Design review of a nanobody against an OmpR/PhoB-type domain

The starting design was a nanobody (VHH) with no reliably predicted position on its target, an OmpR/PhoB-type domain-containing protein from Bacillota, possibly represented here by a single domain. All structures and binding outcomes below were computed, and none was measured in an experiment.

Target sequence: MRNVFPEYKSDVILGNGELQLDPMSYNVFYKKREINLSPREFEVLYLLAQRPNWVIPKKNIYCSVWGSNYYDDQIPYKTVEHVVWKIRKKMGYDIIETLINVGYRLKKM

Starting nanobody: QVQLVESGGALVQPGGSLRLSCAASGFTSDIHVMRWYRQAPGKEREWVAGMSIRLNVISYEDSVKGRFTISRDDARNTVYLQMNSLKPEDTAVYYCNVEGGGTYWGQGTQVTVSS

In silico complex, binder last:
């Protein structure tokens, strides 16, 4: 099946166009390169990009992206850490900052 | 077995309304994007509207903005396209497209807008 790929209107553009996130296609452009993220990697990055430089706790990231409402001691924080590690592997260590014992934030561009 | 079933296509006069449905079943992975495309005879398939379910974002192609509304019923795994103020140029086969552990397409439903 062949389609003319339409241009979606991405709602997140940061750093004067350095980072662009399109939630309709799950496409990411960073420093003029297309970055191939998994759906969960995109969703975590997109969440952090809503308020750059604001820290989001790991629990809040997990619940927002995976939709879980179970007890705090049952939150699989390692799942969030692994996704952040994969984002950093693909986009560089400077994209997301860890605040120890607090959470993660998208660094200001 | 994954299935997408579109329904609601009909012959309607200009200015009329139709509501298309796309019922999704058999998915074992989370559905994260649901979209509507259309294809007129002799033309390429074009995107009409989309919903990023997990990010709660809705977007429309410019020519249908304000006339068409995409919505979803989570309980029934169904996405709708409400089409108002229909024009002859909206005549096409409308296809449902879903991303969820793969890319899936329905068989299409015919919409004809004719005076």
């Amino acid at each position: 099946m062949r389609n003319v790929f339409p241009e979606y209107k991405s709602d997140v553009i940061l750093g004067n166009g350095e980072l662009q996130l399109d939630p309709m296609s799950y496409n990411v452009f960073y420093k003029k390169r297309e970055i191939n993220l998994s759906p969960r990697e995109f969703e975590v990055l997109y969440l952090l990009a809503q308020r750059p430089n604001w820290v989001i706790p790991k629990k809040n990231i997990y619940c927002s992206v995976w939709g879980s409402n179970y007890y705090d001691d049952q939150i699989p924080y390692k799942t969030v850490e692994h996704v952040v590690w994969k984002i950093r592997k693909k986009m560089g260590y400077d994209i997301i900052e860890t605040l120890i014992n607090v959470g993660y934030r998208l660094k200001k561009m | 077995q994954v299935q997408l079933v579109e329904s609601g296509g009909a012959l309607v006069q200009p200015g009329g309304s139709l509501r298309l449905s796309c019922a999704a079943s058999g998915f074992t992975s989370d559905i994260h994007v649901m979209r509507w495309y259309r294809q007129a005879p002799g033309k390429e398939r074009e995107w009409v509207a989309g919903m990023s379910i997990r990010l709660n974002v809705i977007s429309y192609e410019d020519s249908v903005k304000g006339r068409f509304t995409i919505s979803r019923d989570d309980a029934r795994n169904t996405v709708y396209l409400q089409m108002n103020s229909l024009k002859p140029e909206d005549t096409a086969v409308y296809y449902c497209n879903v991303e969820g552990g793969g890319t899936y397409w329905g068989q299409g439903t015919q919409v004809t807008v004719s005076s």

Residues are numbered sequentially along each chain, not by an antibody scheme. Every mutation was in the binder and was made on the baseline, the best design up to that point.

Trial 1. Arg54 in CDR2 was changed to Glu, reversing its charge. With the baseline unplaced, the arginine had no known partner. If this mutation were made, binding would probably be compromised. The variant had no dependable pose either, so contacts could not explain the loss.

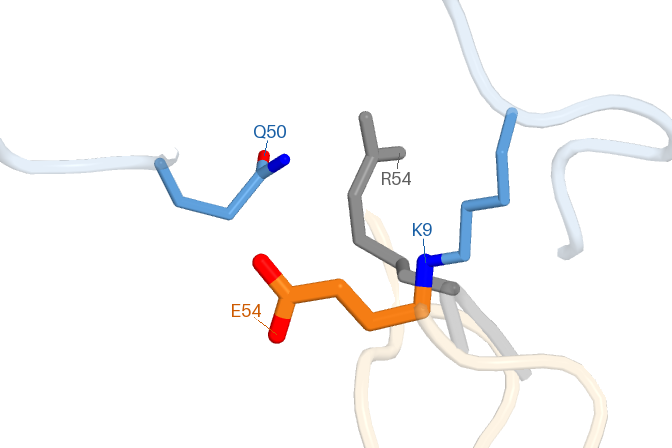
Arg54 to Glu near target Lys9 and Gln50, with the old binder overlaid on the new pose, the old side chain gray, the new one orange and target residues blue. The close-ups each come from a single predicted structure, whose polar contacts are dashed; the discussion ignores those that don't recur across predictions.

Trial 2. Ser52 went to Gly and Val57 to Phe, removing a hydroxyl and adding a ring in CDR2. Neither old residue had assignable contacts. With this pair, the predicted hold on the target loosened. The binder remained unplaced, and neither mutation could be singled out.

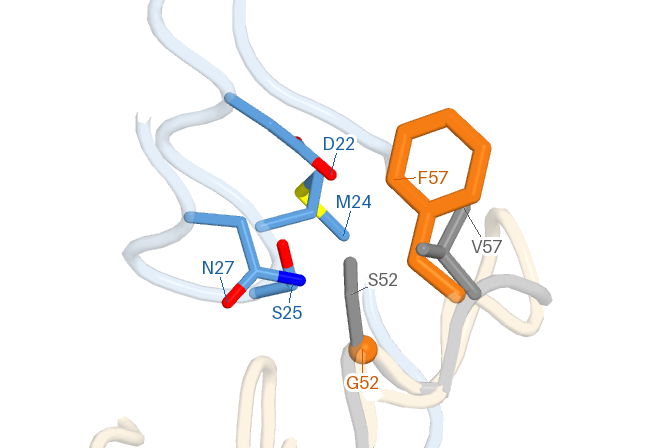
Ser52 to Gly and Val57 to Phe near target Asp22, Met24, Ser25 and Asn27, with the old binder overlaid on the new pose.

Trial 3. Gly50 went to Asp and Ser59 to Ala, two more CDR2 positions without established partners. The pair was best thought of as a downgrade to predicted binding. Adding the acid and removing the hydroxyl left the pose uncertain, with no structural explanation available.

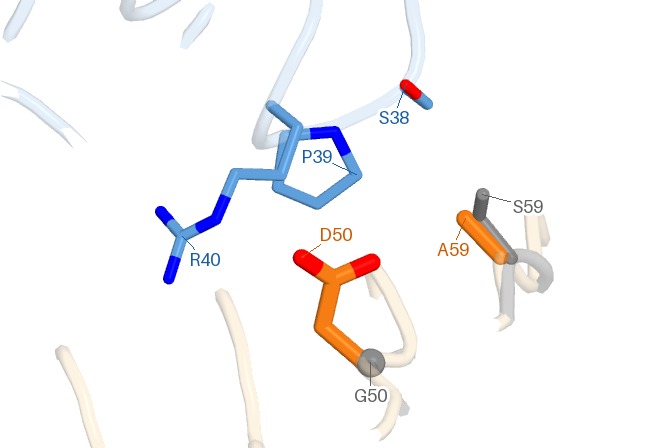
Gly50 to Asp and Ser59 to Ala near target Ser38, Pro39 and Arg40, with the old binder overlaid on the new pose.

Trial 4. Ser52, its contacts still unknown, was changed to the much larger Tyr. Were this mutation made, binding would probably suffer. No trustworthy interface emerged to show why, and the starting design remained the baseline.

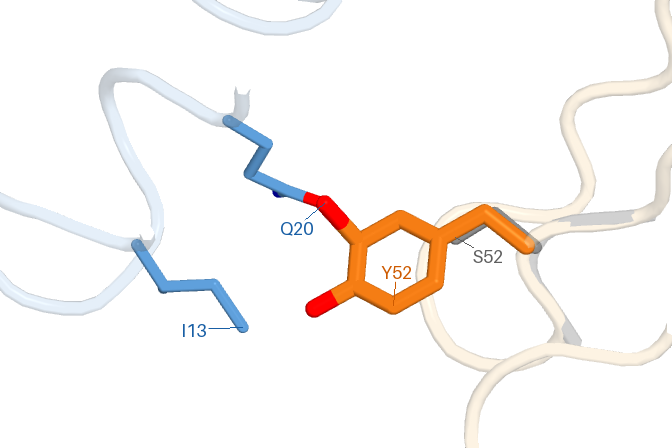
Ser52 to Tyr near target Ile13 and Gln20, with the old binder overlaid on the new pose.

Trial 5. His32 in CDR1, a polar ring with no defined partner, was changed to Leu. With this mutation, the predicted hold tightened greatly. The binder now had a well-defined pose, with Leu32 resting against the target's Tyr26 and Pro39. Those two rings offer a largely nonpolar surface, which leucine probably fitted better than histidine and could cover without burying polar atoms. This design became the baseline.

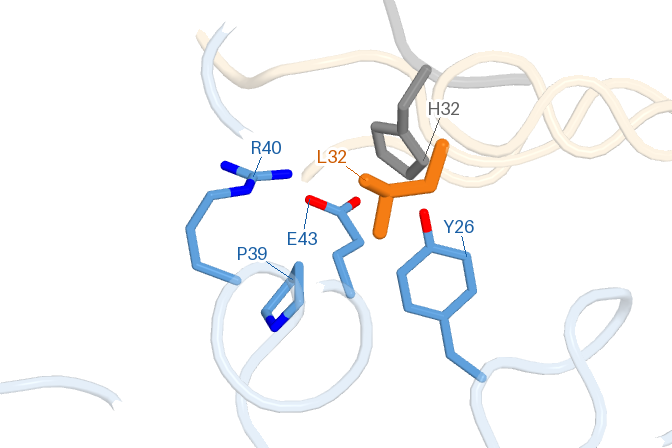
His32 to Leu beside target Tyr26, Pro39, Arg40 and Glu43.

Trial 6. Leu32, which lay against the target's Tyr26 and Pro39, was changed to Phe. This amounted to a large downgrade to predicted binding, and the pose became unreliable again. Both side chains are hydrophobic, so shape probably mattered: a flat, rigid ring seemed to suit the spot less well than branched leucine. Leu32 stayed.

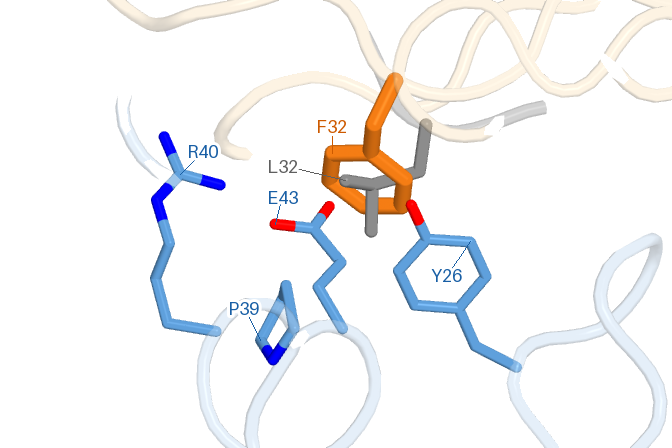
Leu32 to Phe beside target Tyr26, Pro39, Arg40 and Glu43.

Trial 7. Asp30 in CDR1 went to Glu, and in CDR3 Glu99 went to Leu and Thr103 to Asp. Asp30 had formed a salt bridge with the target's Arg40, while the other two had no consistent contact. If these mutations were made, binding would probably be improved. The pose shifted, Glu30 kept the bridge, Leu99 settled against the target's Ser25, and Asp103 found no lasting partner. The longer acid or the new nonpolar contact may have helped, but the effects could not be separated. All three were carried forward.

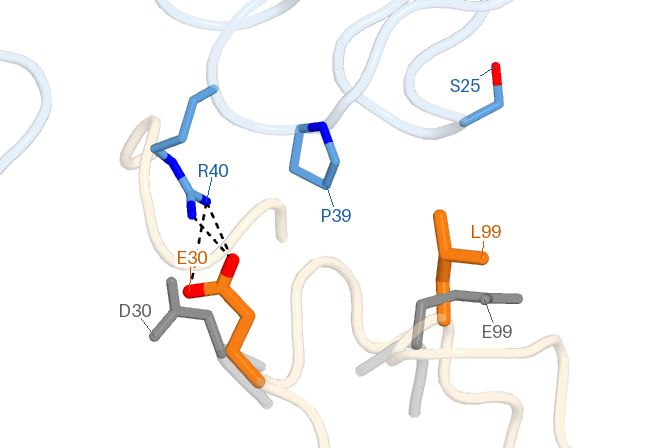
Asp30 to Glu and Glu99 to Leu beside target Ser25, Pro39 and Arg40.

Trial 8. Glu30 went back to Asp, and Leu32 went to Tyr. The former had paired with the target's Arg40, and the latter had touched its Tyr26 and Pro39. With these mutations, the modelled hold loosened. Both new residues kept the same partners, showing that a ring could be accommodated at position 32, but the binder's Arg54 no longer lay against the target's Arg40. The shorter acid or the bulkier ring may have disturbed the local fit. The baseline stood.

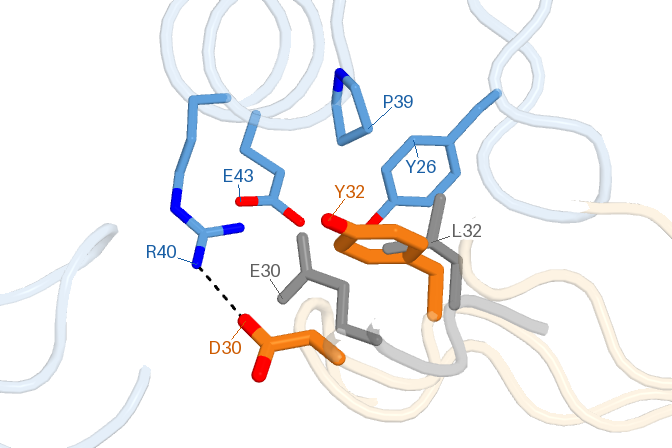
Glu30 to Asp and Leu32 to Tyr beside target Tyr26, Pro39, Arg40 and Glu43.

Trial 9. Val33 in CDR1 and Gly100 in CDR3 were both changed to Ser. Val33 had leaned on the target's Met24 and Tyr26, and Gly100 had no persistent contact. The pair counted as an upgrade to predicted binding. Ser33 still touched Met24 and hydrogen-bonded to its backbone, while Ser100 engaged nothing steadily. The binder's Arg35 exchanged its own hydrogen bond to that backbone for close packing with Met24, and Ser52 came into contact with the methionine as Ser59 left it. Framework Trp47 also reached the target's Tyr8. A small hydrogen-bonding residue at 33 may have let the binder seat better, although a contribution from Ser100 could not be excluded. Both entered the baseline.

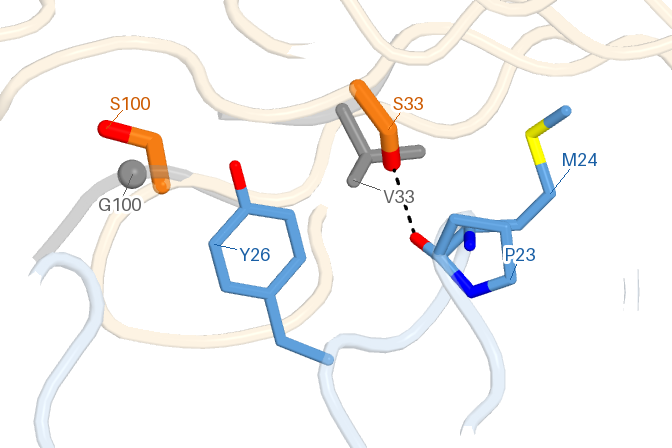
Val33 to Ser and Gly100 to Ser beside target Pro23, Met24 and Tyr26.

Trial 10. Gly50 went to Ser and Arg54 to Gln. Gly50 had only grazed the target's Met24. Arg54 had lain along the target's Arg40, despite their like charges, and against Glu43, forming a salt bridge with that acid and a hydrogen bond to the backbone of Val65. Were these mutations made, binding would probably be severely compromised. Gln54 gave up all those partners for hydrogen bonds and packing with the target's Arg2. Ser50 pressed against Met24, and the binder's Arg35 reverted from packing with that residue to bonding with its backbone. Losing the salt bridge was a plausible cause, as was crowding at Met24. Neither mutation was kept.

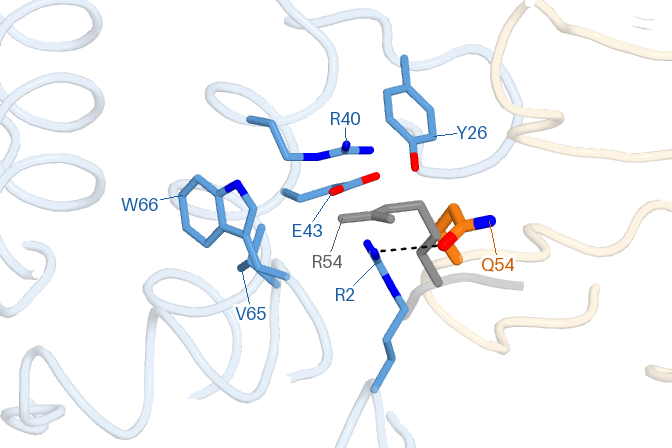
Arg54 to Gln with target Arg2, Tyr26, Arg40, Glu43, Val65 and Trp66.

Trial 11. Leu32 went to Trp, Val57 to Met and Leu99 to Val. On the target, Leu32 had touched Tyr26 and Pro39, Val57 had touched Met24, and Leu99 by now reached both Ser25 and Tyr26. With these three mutations, the predicted hold loosened sharply, and the binder could no longer be placed reliably. All three changed the size of a nonpolar contact. Poor fit of tryptophan would agree with the other rings tried at 32, but it was not isolated. The set was dropped.

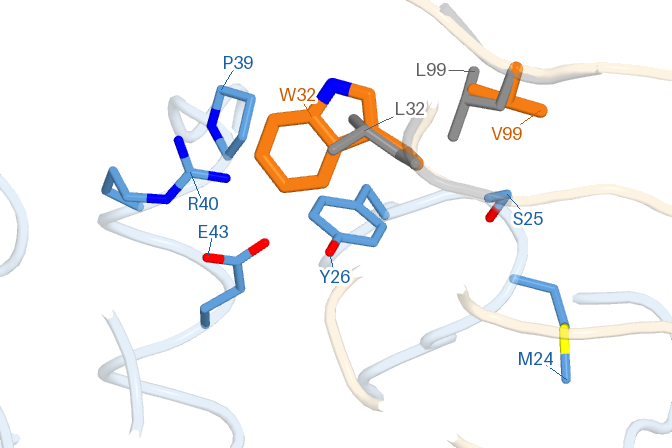
Leu32 to Trp and Leu99 to Val, overlaid on the baseline pose near target Met24, Ser25, Tyr26 and Pro39.

Trial 12. Leu32 went to Asp, Leu55 to Tyr and Ile58 to Leu. Leu32 had covered the target's Tyr26 and Pro39, and Ile58 had just brushed its Met24. Leu55, in CDR2, had nestled among the target's Pro23, Tyr26, Phe42, Glu43 and Tyr46. The set was a major downgrade to predicted binding and left no dependable pose. A charge on the nonpolar patch, or a larger ring in the mostly aromatic pocket around position 55, could each have been responsible. The baseline was retained.

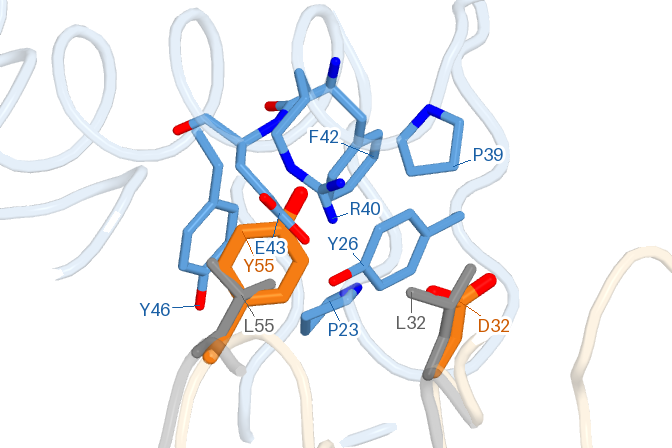
Leu32 to Asp and Leu55 to Tyr, overlaid on the baseline pose near target Pro23, Tyr26, Pro39, Phe42, Glu43 and Tyr46.

Trial 13. Gly50 went to Asn, Arg54 to Lys and Val57 to Thr. Gly50 and Val57 had bordered the target's Met24, the glycine only faintly, and Arg54 had engaged its Arg40, Glu43 and Val65. If these mutations were made, binding would probably be badly impaired. The pose became uncertain, and the variant was discarded. Lysine preserves the charge but lacks arginine's flat, multiply hydrogen-bonding tip. The two new polar groups beside Met24 were also possible culprits.

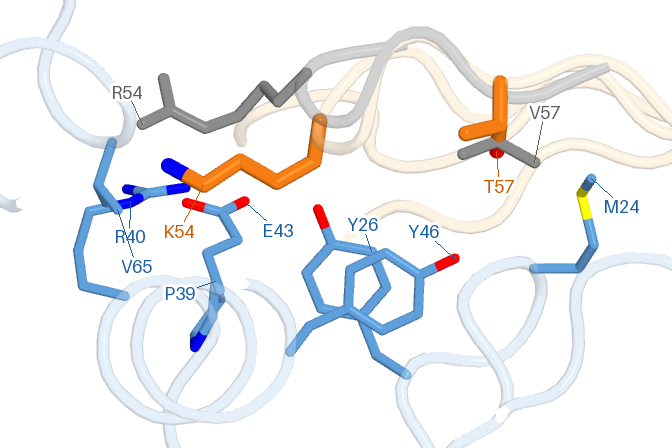
Arg54 to Lys and Val57 to Thr, overlaid on the baseline pose near target Met24, Arg40, Glu43 and Val65.

Trial 14. Leu99, which rested on the target's Ser25 and Tyr26, was changed to Arg. With this mutation, the computed hold loosened. Arg99 stayed against Ser25 and made hydrogen bonds to its backbone and to the target's Asn27, but left Tyr26. Elsewhere, the binder's Arg35, Trp47 and Asp62 lost their packing with Met24, packing with Tyr8 and salt bridge to Lys9, respectively. The long, charged side chain apparently gained local bonds at the expense of the wider fit. Leu99 stayed.

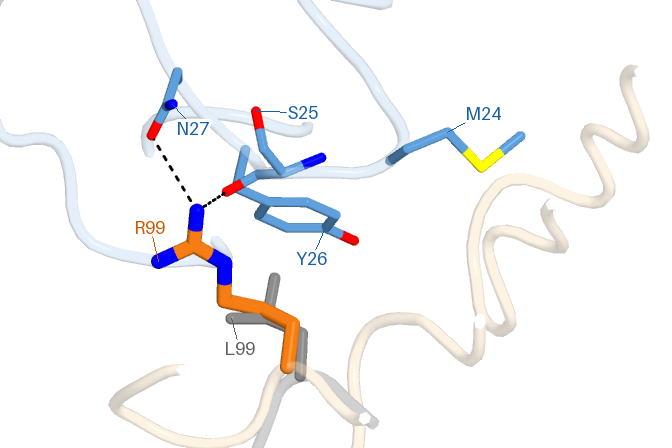
Leu99 to Arg beside target Met24, Ser25, Tyr26 and Asn27.

Trial 15. Leu32 went to Val, Ser33 to Lys and Arg54 to Tyr. Their respective target partners had been Tyr26 and Pro39; Met24; and Arg40, Glu43 and Val65. The combination was a steep downgrade to predicted binding, with no settled pose, and was not kept. Valine may have been too short, lysine too large for the serine's place, or tyrosine a poor substitute in a salt bridge. The trial could not distinguish among these.

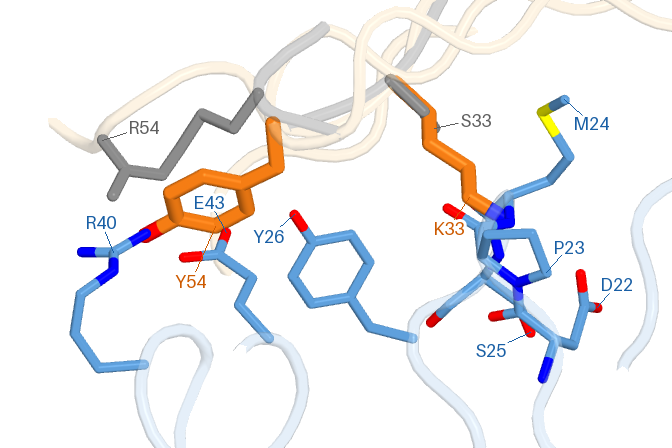
Ser33 to Lys and Arg54 to Tyr, overlaid on the baseline pose near target Pro23, Met24, Tyr26, Arg40 and Glu43.

Trial 16. Gly50, at the edge of the target's Met24, went to Met, and Arg54, which paired with its Glu43 and also touched Arg40 and Val65, went to Asp. Were both mutations made, binding would probably be much weaker. No reliable pose remained, and the baseline stood. Aspartate could have repelled Glu43, while methionine demanded room that glycine had not needed.

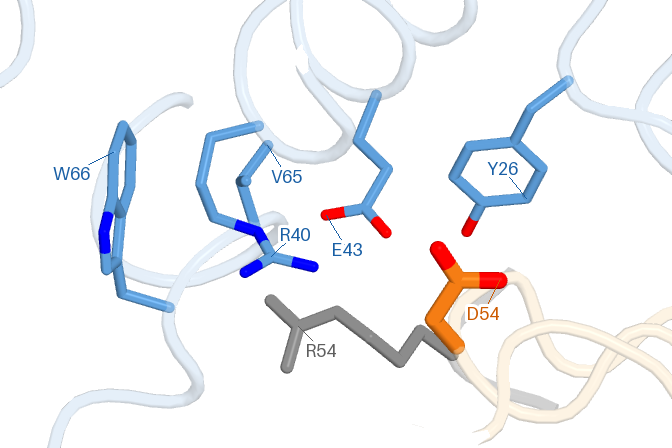
Arg54 to Asp, overlaid on the baseline pose near target Tyr26, Arg40, Glu43, Val65 and Trp66.

The best design overall came from trial 9. It carried Asp30 to Glu, His32 to Leu, Val33 to Ser, Glu99 to Leu, Gly100 to Ser and Thr103 to Asp. It had a confidently modelled interface and was predicted to bind far better than the start.

Final nanobody: QVQLVESGGALVQPGGSLRLSCAASGFTSEILSMRWYRQAPGKEREWVAGMSIRLNVISYEDSVKGRFTISRDDARNTVYLQMNSLKPEDTAVYYCNVLSGGDYWGQGTQVTVSS

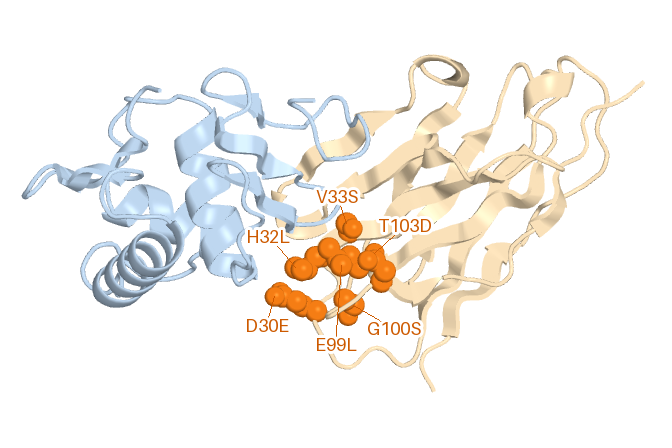
The final complex, with the target pale blue, the binder pale orange and the side chains that differ from the start shown as orange spheres.

The predictions favored a binder that covered the target's Pro23 to Tyr26 stretch and the neighboring helix with aliphatic side chains. Leu32, against the target's Tyr26 and Pro39, had the clearest support, from single mutations. Leu99 covered the target's Ser25 and Tyr26 and outperformed arginine. Leu55 filled the pocket lined by the target's Pro23, Tyr26, Phe42 and Tyr46, although it was never varied alone. Around the target's Met24, the favored design used compact residues: Gly50, Val57, and serines at 33 and 52 that bonded to the backbone of Met24 and Pro23, respectively.

Polar contacts bordered this core. The predictions favored an acid at binder position 30 facing the target's Arg40, and arginine at 54 reaching its Glu43 and Val65 backbone. On the other flank, the binder's Arg35, Tyr37 and Trp47 engaged the target's Tyr8, while Ser59 and Asp62 held its Lys9.

The predictions argued against rings at position 32 and arginine at 99. Every variant that replaced Arg54 or Gly50 also fared worse, though mostly alongside other mutations, so both are best preserved unless tested singly on the final design.